Engineer: The most distinctive residue of this site is a target lysine on a strand, which meets the heavy chain through its backbone and the light chain through its charge. The target is a bacterial GIY-YIG domain-containing protein, possibly just one domain of it, and the binder is an antibody Fv.

Target sequence: MHFAYMVRCSDNSLYSGYTKGNGPEKRIEMHNRGIGSKYTRARLPVKLVYFEKFQSKSEAMKREYAFKKLNKKQKEKLVKEFGME

Starting Fv: VH: EVQLVESGGGVVQPGRSLRLSCAASGFKFRVYAMHWVRQAPGKGPEWVAVILGLNGKTHSADSVKGRFTISRDNSFNTLYLQMNSLGPEDTAVYYCARSSIRGVQSFSNIGFGFWGQGTLVTVSS VL: QSVLTQPPSVSGAPGQRVTISCTGSSSNIGGGYLVHWYQQLPGRAPKLLIFDNDKRHSGVPDRFSGSKSGTSASLAITGLQTEDEAYYYCQSWDNSLKGNVFGGGTKVTVL

This is the structural model for those sequences.
């Protein structure tokens, strides 16, 4: 399965990513171990606050790319409506 | 607590229409995929249709395609099934079901995490 | 006829292990699509037990477990109890039909 996700960083910023697996949780664990990305390594801990599950890699990566085009207000609206935080 | 309550079932003649409703509470309705699943007397379940949370895309079984329309009203946390051109083969208990997890954006690989008690539709002449 | 094949019944004494098979094809289970399991008590709606092949739904005892191999899946019930007497259904996605498919059901009888 394929996921486009967002995490809440320690500085209150949002980081978006793509991952493959049984869920985004393993990728969040990698971020919190400091082996996920340069951005999140500097802003630990991170918390999963948004995700969408897709059948295909291309759909999930297209959605993740779209997340990176959003401004903070738009991302915060998605996170609020998702209700994980 | 998650609750799903179906209504609108009844006895109808072949060729008629019926609209089912499912009132949802206890969860963030708009982010979950919702389903209709039916079960004819003495038989196993048969999936009818899905409507995704977030983007609202729909898909239905070939046996009901063109006759049944799934829809949702996120303002009232209600799922609907419009059933047209009913025949005897549509006689069943109709269940409203919610996906096991939020954020699903595909029609496949979805488990039905919560089910209502069902509403009986009987199509007879 | 069900797309997924289950035995019509299985039985066991209290405390025993029973397994329920769910046999599909390359268009569903064999194509890598996930399997889910439901328990249905008489007069009640189905209840999710196992989702995504092997994950227990909230509140399901650990004596229920699921597995998948090739074109088949299996539900195991260990430590069989009288309240486990019910119908059990498997469900997956079929890519030829473009839809969700269920097994015909297995009645578990506790002797």

How do they fit together?

Analyst: Every structure and binding effect here is computed, and none is measured. Numbering runs sequentially along each chain, not by an antibody scheme. That lysine is target Lys53. Heavy-chain CDR-H3 lies along target Glu52 to Gln55, with Gly103 and Gln105 hydrogen-bonding to the lysine backbone to backbone, while light-chain Asp52 forms a salt bridge with it. Heavy-chain Arg102 reaches the target's C-terminal end around Phe82. This design is our initial baseline.

Engineer: One candidate changes heavy-chain Ile101 to Thr and Gln105 to Leu, both in CDR-H3. Ile101 grazes target Phe51 and Lys53; Gln105 rests against target Glu52 and Phe54 and hydrogen-bonds to Glu52. Do these substitutions disrupt association?

Analyst: Yes, predicted association is severely disrupted, and no reliable binding arrangement emerges. Leucine cannot make the side-chain hydrogen bond, which may matter, but either substitution could be responsible.

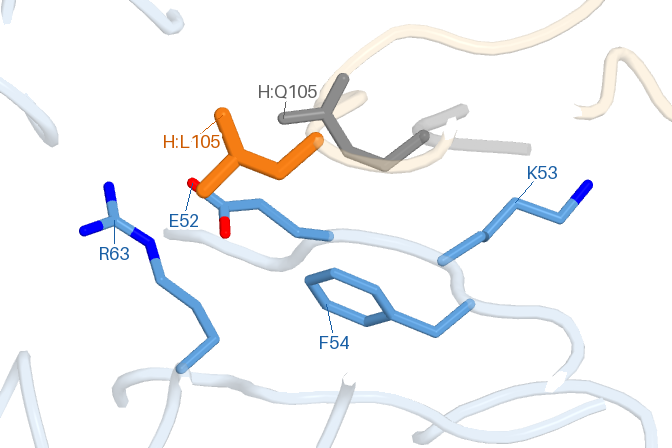
Heavy-chain Gln105 to Leu near target Glu52, Lys53, Phe54 and Arg63, with the old side chain gray, the new one orange and target residues blue. Dashes in these pictures mark polar contacts in a single prediction; the text goes by what most predictions agree on, which may be fewer bonds.

Engineer: Take heavy-chain Arg102 to Phe with light-chain Tyr33 to Phe, in CDR-L1. Arg102 hydrogen-bonds to the backbone of target Phe82 and Gly83 and lies against Phe82 and Met84; Tyr33 just brushes target Gln55. Will the target be bound less tightly?

Analyst: Yes, far less tightly in the prediction. The complex cannot be placed with confidence. Phenylalanine has no side-chain donor for backbone carbonyls, so I suspect the lost arginine, though the pairing leaves that open.

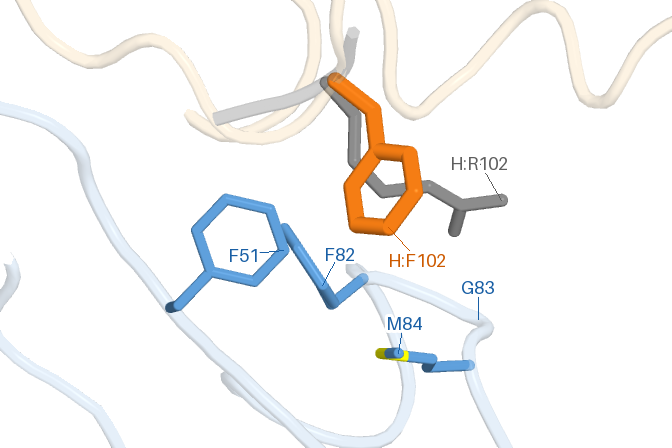
Heavy-chain Arg102 to Phe beside target Phe51, Phe82, Gly83 and Met84.

Engineer: Heavy-chain Ser106, in CDR-H3, sits against target Gln55. Would Ser106 to Arg count as affinity-maturing?

Analyst: No, it sharply erodes predicted affinity, leaving no trustworthy pose. A long, positive side chain may be hard to accommodate so near target Lys53.

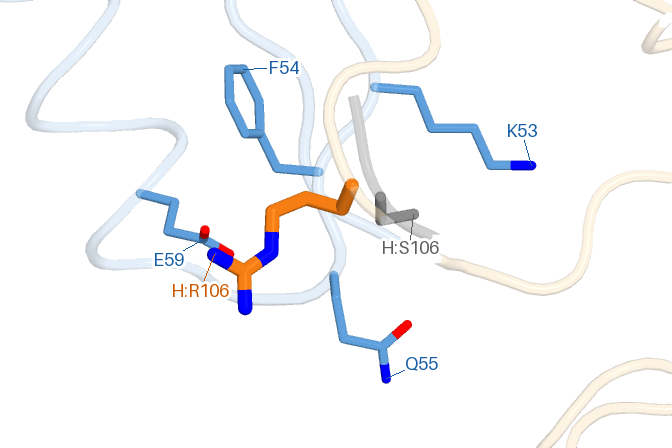
Heavy-chain Ser106 to Arg, overlaid on the baseline pose, near target Lys53, Phe54, Gln55 and Glu59.

Engineer: Does heavy-chain Gln105 to Arg alone make a weaker binder? This is the glutamine bonded to target Glu52 and nestled against Phe54.

Analyst: Yes, a much weaker predicted binder, with no dependable docking. Arginine might seem a natural partner for glutamate, but it is longer than glutamine, and target Arg63 is nearby. Poor fit or repulsion could outweigh the attraction.

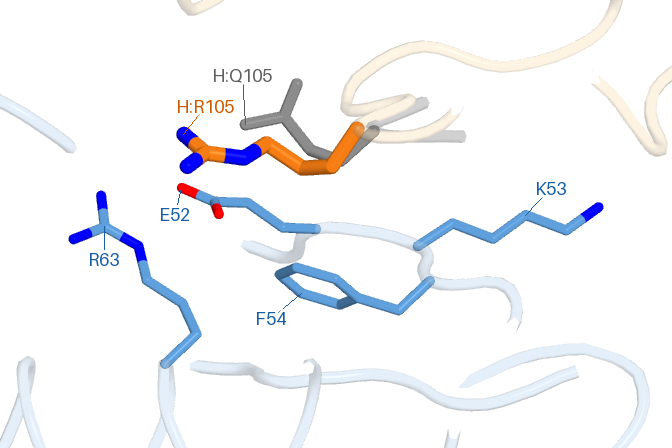
Heavy-chain Gln105 to Arg among target Glu52, Lys53, Phe54 and Arg63.

Engineer: What is your verdict on heavy-chain Arg30 to Asn, in CDR-H1, with Leu54 to Lys, in CDR-H2? Arg30 skims target Glu81, and Leu54 leans on target Glu52.

Analyst: A major hindrance to predicted binding; the antibody finds no convincing position. The pair removes a positive charge near one glutamate and replaces a nonpolar contact with a charge near another. I cannot separate those effects.

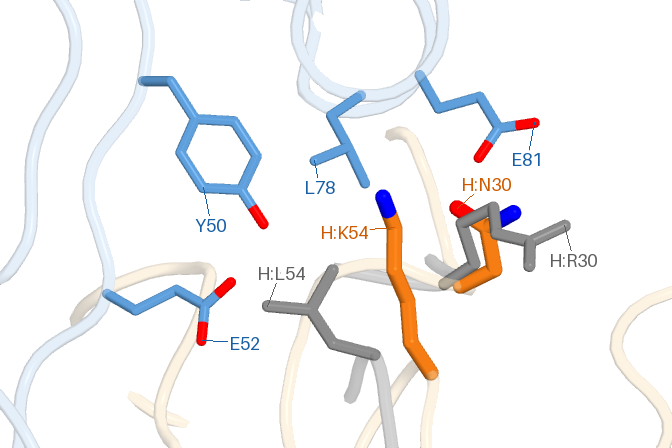
Heavy-chain Leu54 to Lys and Arg30 to Asn, overlaid on the baseline pose, near target Tyr50, Glu52, Leu78 and Glu81.

Engineer: Heavy-chain Ser106 to Asp, at the serine touching target Gln55: keep or toss?

Analyst: Keep; predicted binding improves, and this becomes the baseline. Asp106 contacts target Phe54 and Gln55 and hydrogen-bonds to the Gln55 backbone. Heavy-chain Ile101 also settles against target Lys53, although hydrogen bonds go missing between heavy-chain Ser108 and target Gln55 and between light-chain Lys55 and target Asn22. A short carboxylate probably suits this spot because it can accept a backbone hydrogen bond close to a positive lysine.

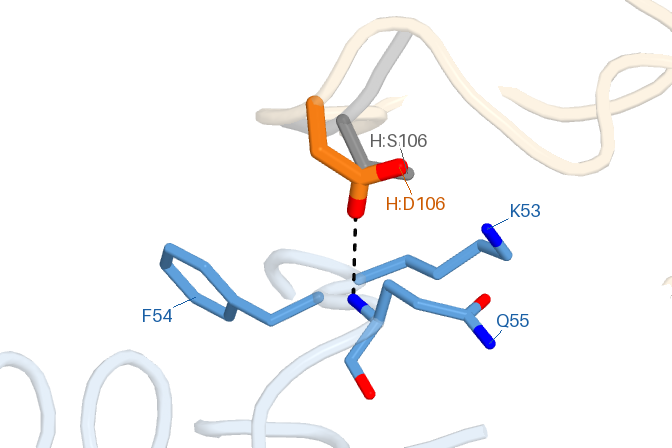
Heavy-chain Ser106 to Asp beside target Lys53, Phe54 and Gln55.

Engineer: Light-chain Lys55, in CDR-L2, still rests against Asn22 in a target loop. Does Lys55 to His disrupt association?

Analyst: Yes, predicted association suffers. Histidine hardly reaches target Asn22, and heavy-chain Asn109 loses its hydrogen bond to target Gln55. Lysine's length and flexibility probably help it span the gap.

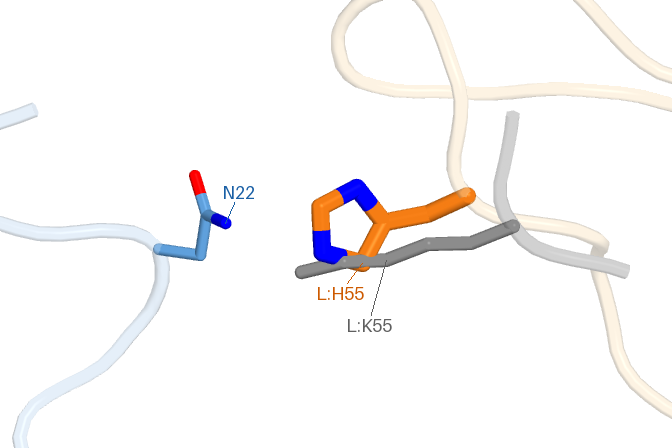
Light-chain Lys55 to His near target Asn22.

Engineer: Heavy-chain Arg102 now lies against target Phe51, Phe82 and Met84, retaining its bonds to the target backbone. Will binding be less tight after Arg102 to Tyr?

Analyst: Yes, it is expected to be far less tight, and no credible pose remains. This substitution isolates the arginine. Despite the aromatic neighbors, a rigid ring apparently cannot replace a flexible chain tipped with hydrogen-bond donors.

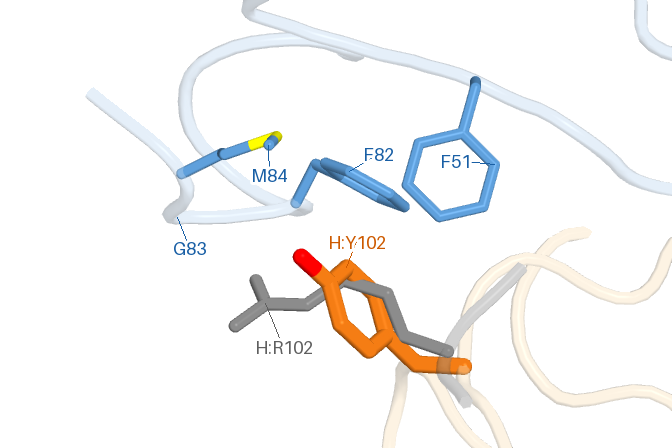
Heavy-chain Arg102 to Tyr beside target Phe51, Phe82, Gly83 and Met84.

Engineer: Would heavy-chain Gln105 to Phe mature affinity? The glutamine still touches target Glu52 and Phe54, bonding to Glu52 by its side chain and to Lys53 by its backbone.

Analyst: No, computed affinity falls steeply. Phe105 keeps the same neighbors and backbone pairing but loses the bond to target Glu52. Light-chain Tyr33 and Leu34 gain contact with target Gln55 and Met1, respectively, without rescuing it. Considering leucine and arginine too, I infer that this position prefers a neutral, polar side chain of moderate size.

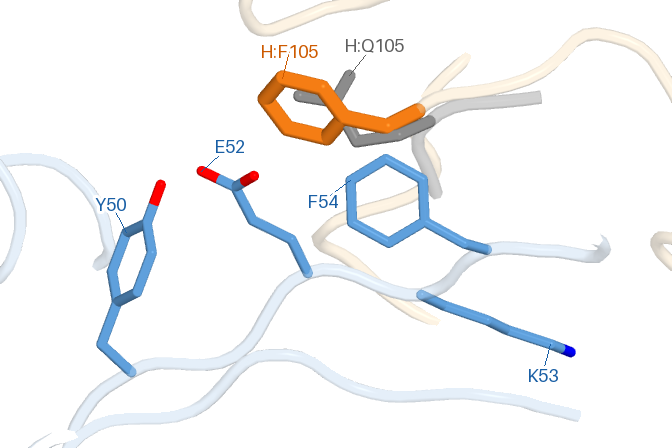
Heavy-chain Gln105 to Phe among target Tyr50, Glu52, Lys53 and Phe54.

Engineer: In CDR-H3, heavy-chain Ser108 lightly touches target Lys53 and Gln55, and Asn109 hydrogen-bonds to Gln55. Do Ser108 to Asn and Asn109 to Phe together make a weaker binder?

Analyst: Yes, a far weaker one by prediction. Asn108 takes over hydrogen bonding to target Gln55, while Phe109 lies against target Met1 and Gln55. Those contacts look reasonable and do not explain the drop.

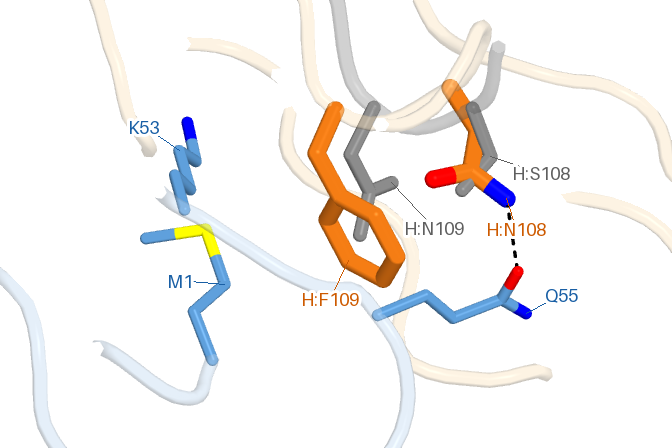
Heavy-chain Asn109 to Phe and Ser108 to Asn near target Met1, Lys53 and Gln55.

Engineer: Light-chain Tyr33 only grazes target Gln55. Is Tyr33 to Asn a help, a hindrance or neither?

Analyst: Neither, really; predicted binding is about the same, so the baseline retains tyrosine. Asn33 has no lasting target contact. Light-chain Lys55 regains its bond to the target Asn22 backbone, while heavy-chain Lys28 slips off target Phe82. The ring seems to contribute little here.

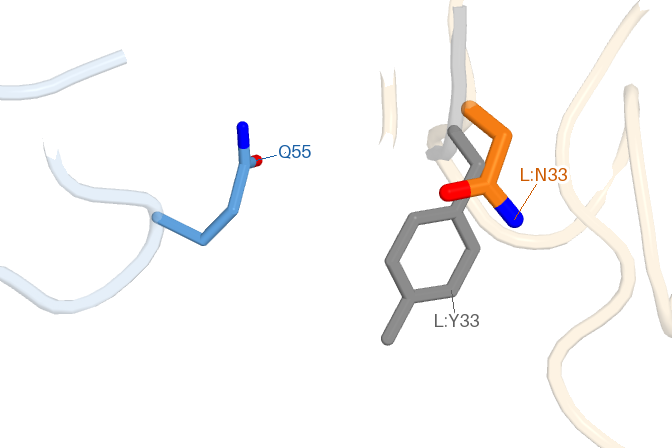
Light-chain Tyr33 to Asn near target Gln55.

Engineer: Heavy-chain Leu54 to Met with Arg102 to Tyr changes the residues against target Glu52 and the Phe82 patch, respectively. Keep or toss?

Analyst: Toss; predicted binding worsens greatly, with no well-defined complex. Tyr102 does comparable damage alone, so we learn little about methionine except that it offers no rescue.

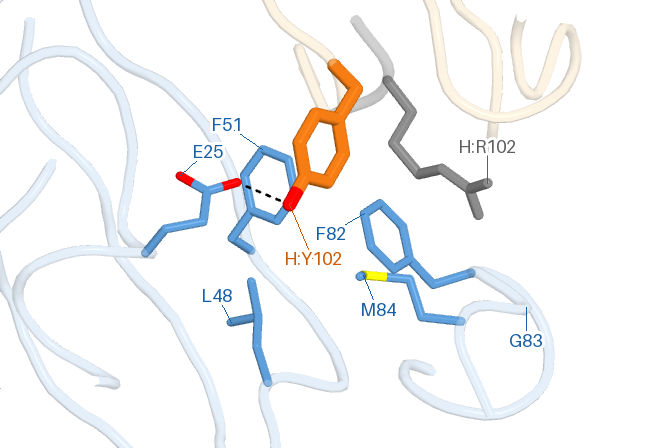
Heavy-chain Arg102 to Tyr with target Phe51, Phe82, Gly83 and Met84 among the surrounding residues.

Engineer: Light-chain Gly99, in CDR-L3, makes no consistent target contact. Does Gly99 to Ala disrupt association?

Analyst: No, predicted association is promoted, and Ala99 joins the baseline. It makes no consistent contact either, and heavy-chain Ile101 eases away from target Lys53. Contacts do not account for the gain. Alanine might restrict the loop's flexibility, but that is conjecture.

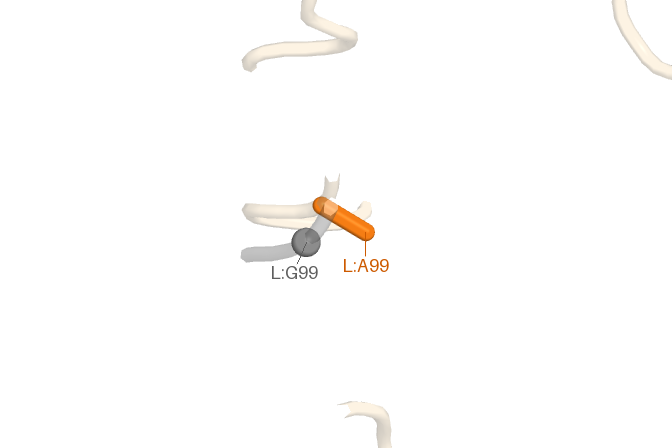
Light-chain Gly99 to Ala, with no target residue close enough to draw.

Engineer: In this baseline, heavy-chain Asp106 forms a salt bridge with target Lys53, touches Phe54 and Gln55, and bonds to the Gln55 backbone. Will the target be held less tightly after Asp106 to Phe?

Analyst: Yes, much less tightly in the model. Phe106 spreads over target Met1, Lys53, Phe54 and Gln55, but forfeits the salt bridge and hydrogen bond. Heavy-chain Arg30 and Ile101 gain contact with target Glu81 and Lys53, respectively, while heavy-chain Arg102 leaves target Met84. Across serine, arginine, aspartate and phenylalanine, the position appears to favor something small and polar, preferably acidic.

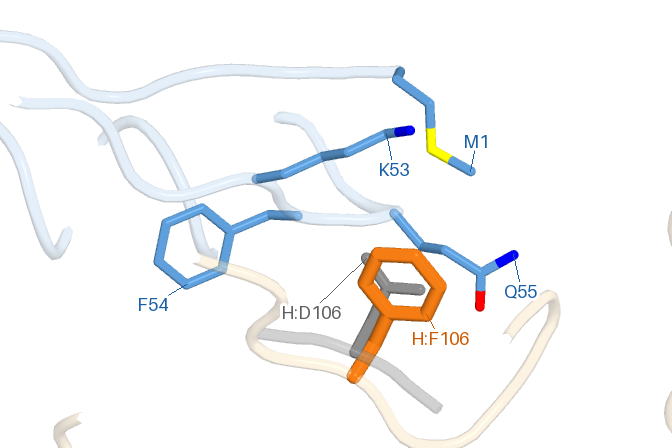
Heavy-chain Asp106 to Phe near target Met1, Lys53, Phe54 and Gln55.

Engineer: Heavy-chain Leu54 touches target Glu52, and heavy-chain Ile110, in CDR-H3, touches target Lys53. Would Leu54 to Ile with Ile110 to Asn be affinity-maturing?

Analyst: Yes, the pair matures predicted affinity, and both substitutions enter the baseline. Ile54 stays against target Glu52, while Asn110 has no persistent target contact. Isoleucine's branching might fit better, or asparagine might suit the charged surroundings, but the contacts show no clear cause and neither earns individual credit.

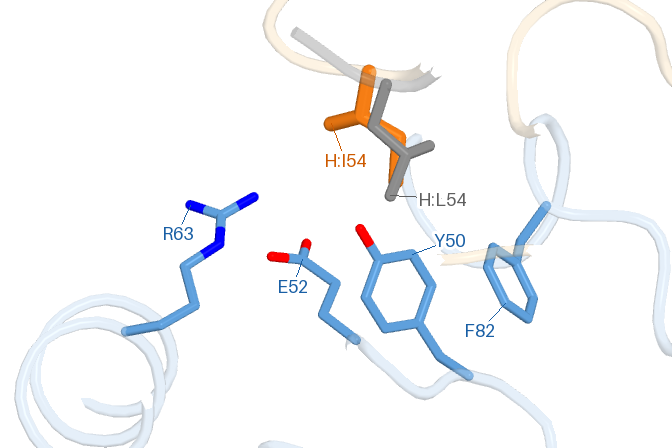
Heavy-chain Leu54 to Ile near target Tyr50, Glu52, Arg63 and Phe82.

Engineer: Consider heavy-chain Asn55 to Thr, in CDR-H2, with light-chain Asn53 to Asp, in CDR-L2. Neither asparagine regularly touches the target. Is this a weaker binder?

Analyst: Not weaker, just roughly equivalent in the prediction, so the baseline stands. The replacements also stay clear of the target, which probably explains the indifference.

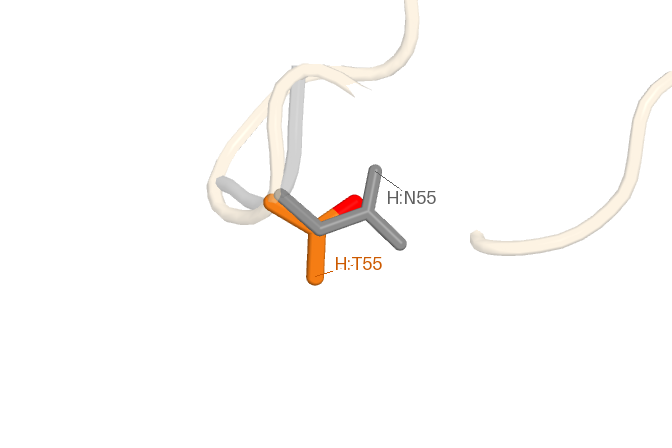
Heavy-chain Asn55 to Thr, with no target residue within drawing range.

Engineer: What is your verdict on heavy-chain Lys28 to Ser, in CDR-H1, with heavy-chain Asn109 to Leu? Lys28 skims target Lys80 through Gly83, and Asn109 now only brushes target Lys53.

Analyst: A large predicted hindrance, with no reliable pose. Such light contacts do not explain it. Both candidates that make heavy-chain position 109 hydrophobic fare badly, but each carries another substitution, so the link is tentative.

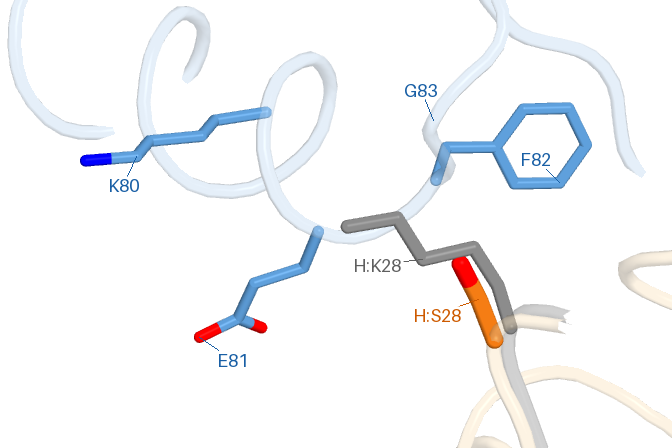
Heavy-chain Lys28 to Ser, overlaid on the baseline pose, near target Lys80, Glu81, Phe82 and Gly83.

Engineer: Which design comes out best overall?

Analyst: The baseline carrying heavy-chain Leu54 to Ile, Ser106 to Asp and Ile110 to Asn, plus light-chain Gly99 to Ala. Its predicted binding is far better than the starting design's, and its interface is modelled with confidence.

Final Fv: VH: EVQLVESGGGVVQPGRSLRLSCAASGFKFRVYAMHWVRQAPGKGPEWVAVILGINGKTHSADSVKGRFTISRDNSFNTLYLQMNSLGPEDTAVYYCARSSIRGVQDFSNNGFGFWGQGTLVTVSS VL: QSVLTQPPSVSGAPGQRVTISCTGSSSNIGGGYLVHWYQQLPGRAPKLLIFDNDKRHSGVPDRFSGSKSGTSASLAITGLQTEDEAYYYCQSWDNSLKANVFGGGTKVTVL

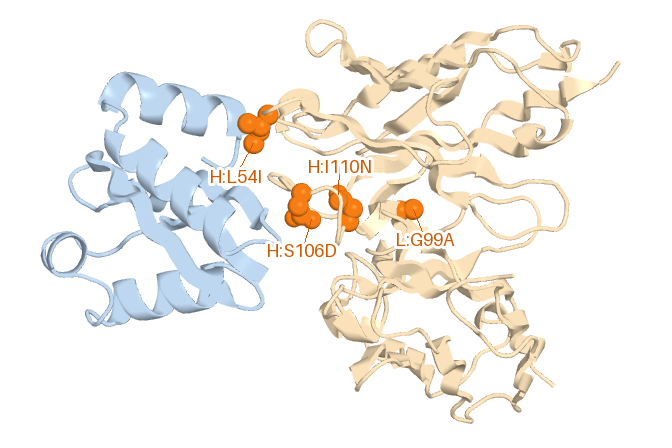
The whole final complex, with the target pale blue, the binder pale orange and side chains that differ from the start as orange spheres.

Engineer: So what does this target want from a binder?

Analyst: The predictions favor a CDR-H3 that pairs with the target Lys53 backbone through heavy-chain Gly103 and Gln105. Heavy-chain position 102 favors arginine, lying against target Phe51, Phe82 and Met84 and bonding to the Phe82 and Gly83 backbone. Heavy-chain 105 favors glutamine against target Glu52 and Phe54, although its side-chain bond to Glu52 is absent from the final model. Heavy-chain 106 favors a short acid bonded to the target Gln55 backbone; its salt bridge to Lys53 is not a constant feature.

Around that core, the best model has nonpolar heavy-chain Val31 and Ile54 against target Phe82 and Glu52, respectively, light-chain Tyr33 and Leu34 against target Gln55 and Met1, and the long light-chain Lys55 reaching target Asn22. Light-chain Ala99 is favored without touching the target.

The predictions argue against aromatic rings at heavy-chain 102, 105 and 106, arginine at 105 or 106, histidine at light-chain 55 and, less certainly, hydrophobic residues at heavy-chain 109. They favor well-fitted polar side chains along this strand over added bulk, even when that bulk touches more of the target.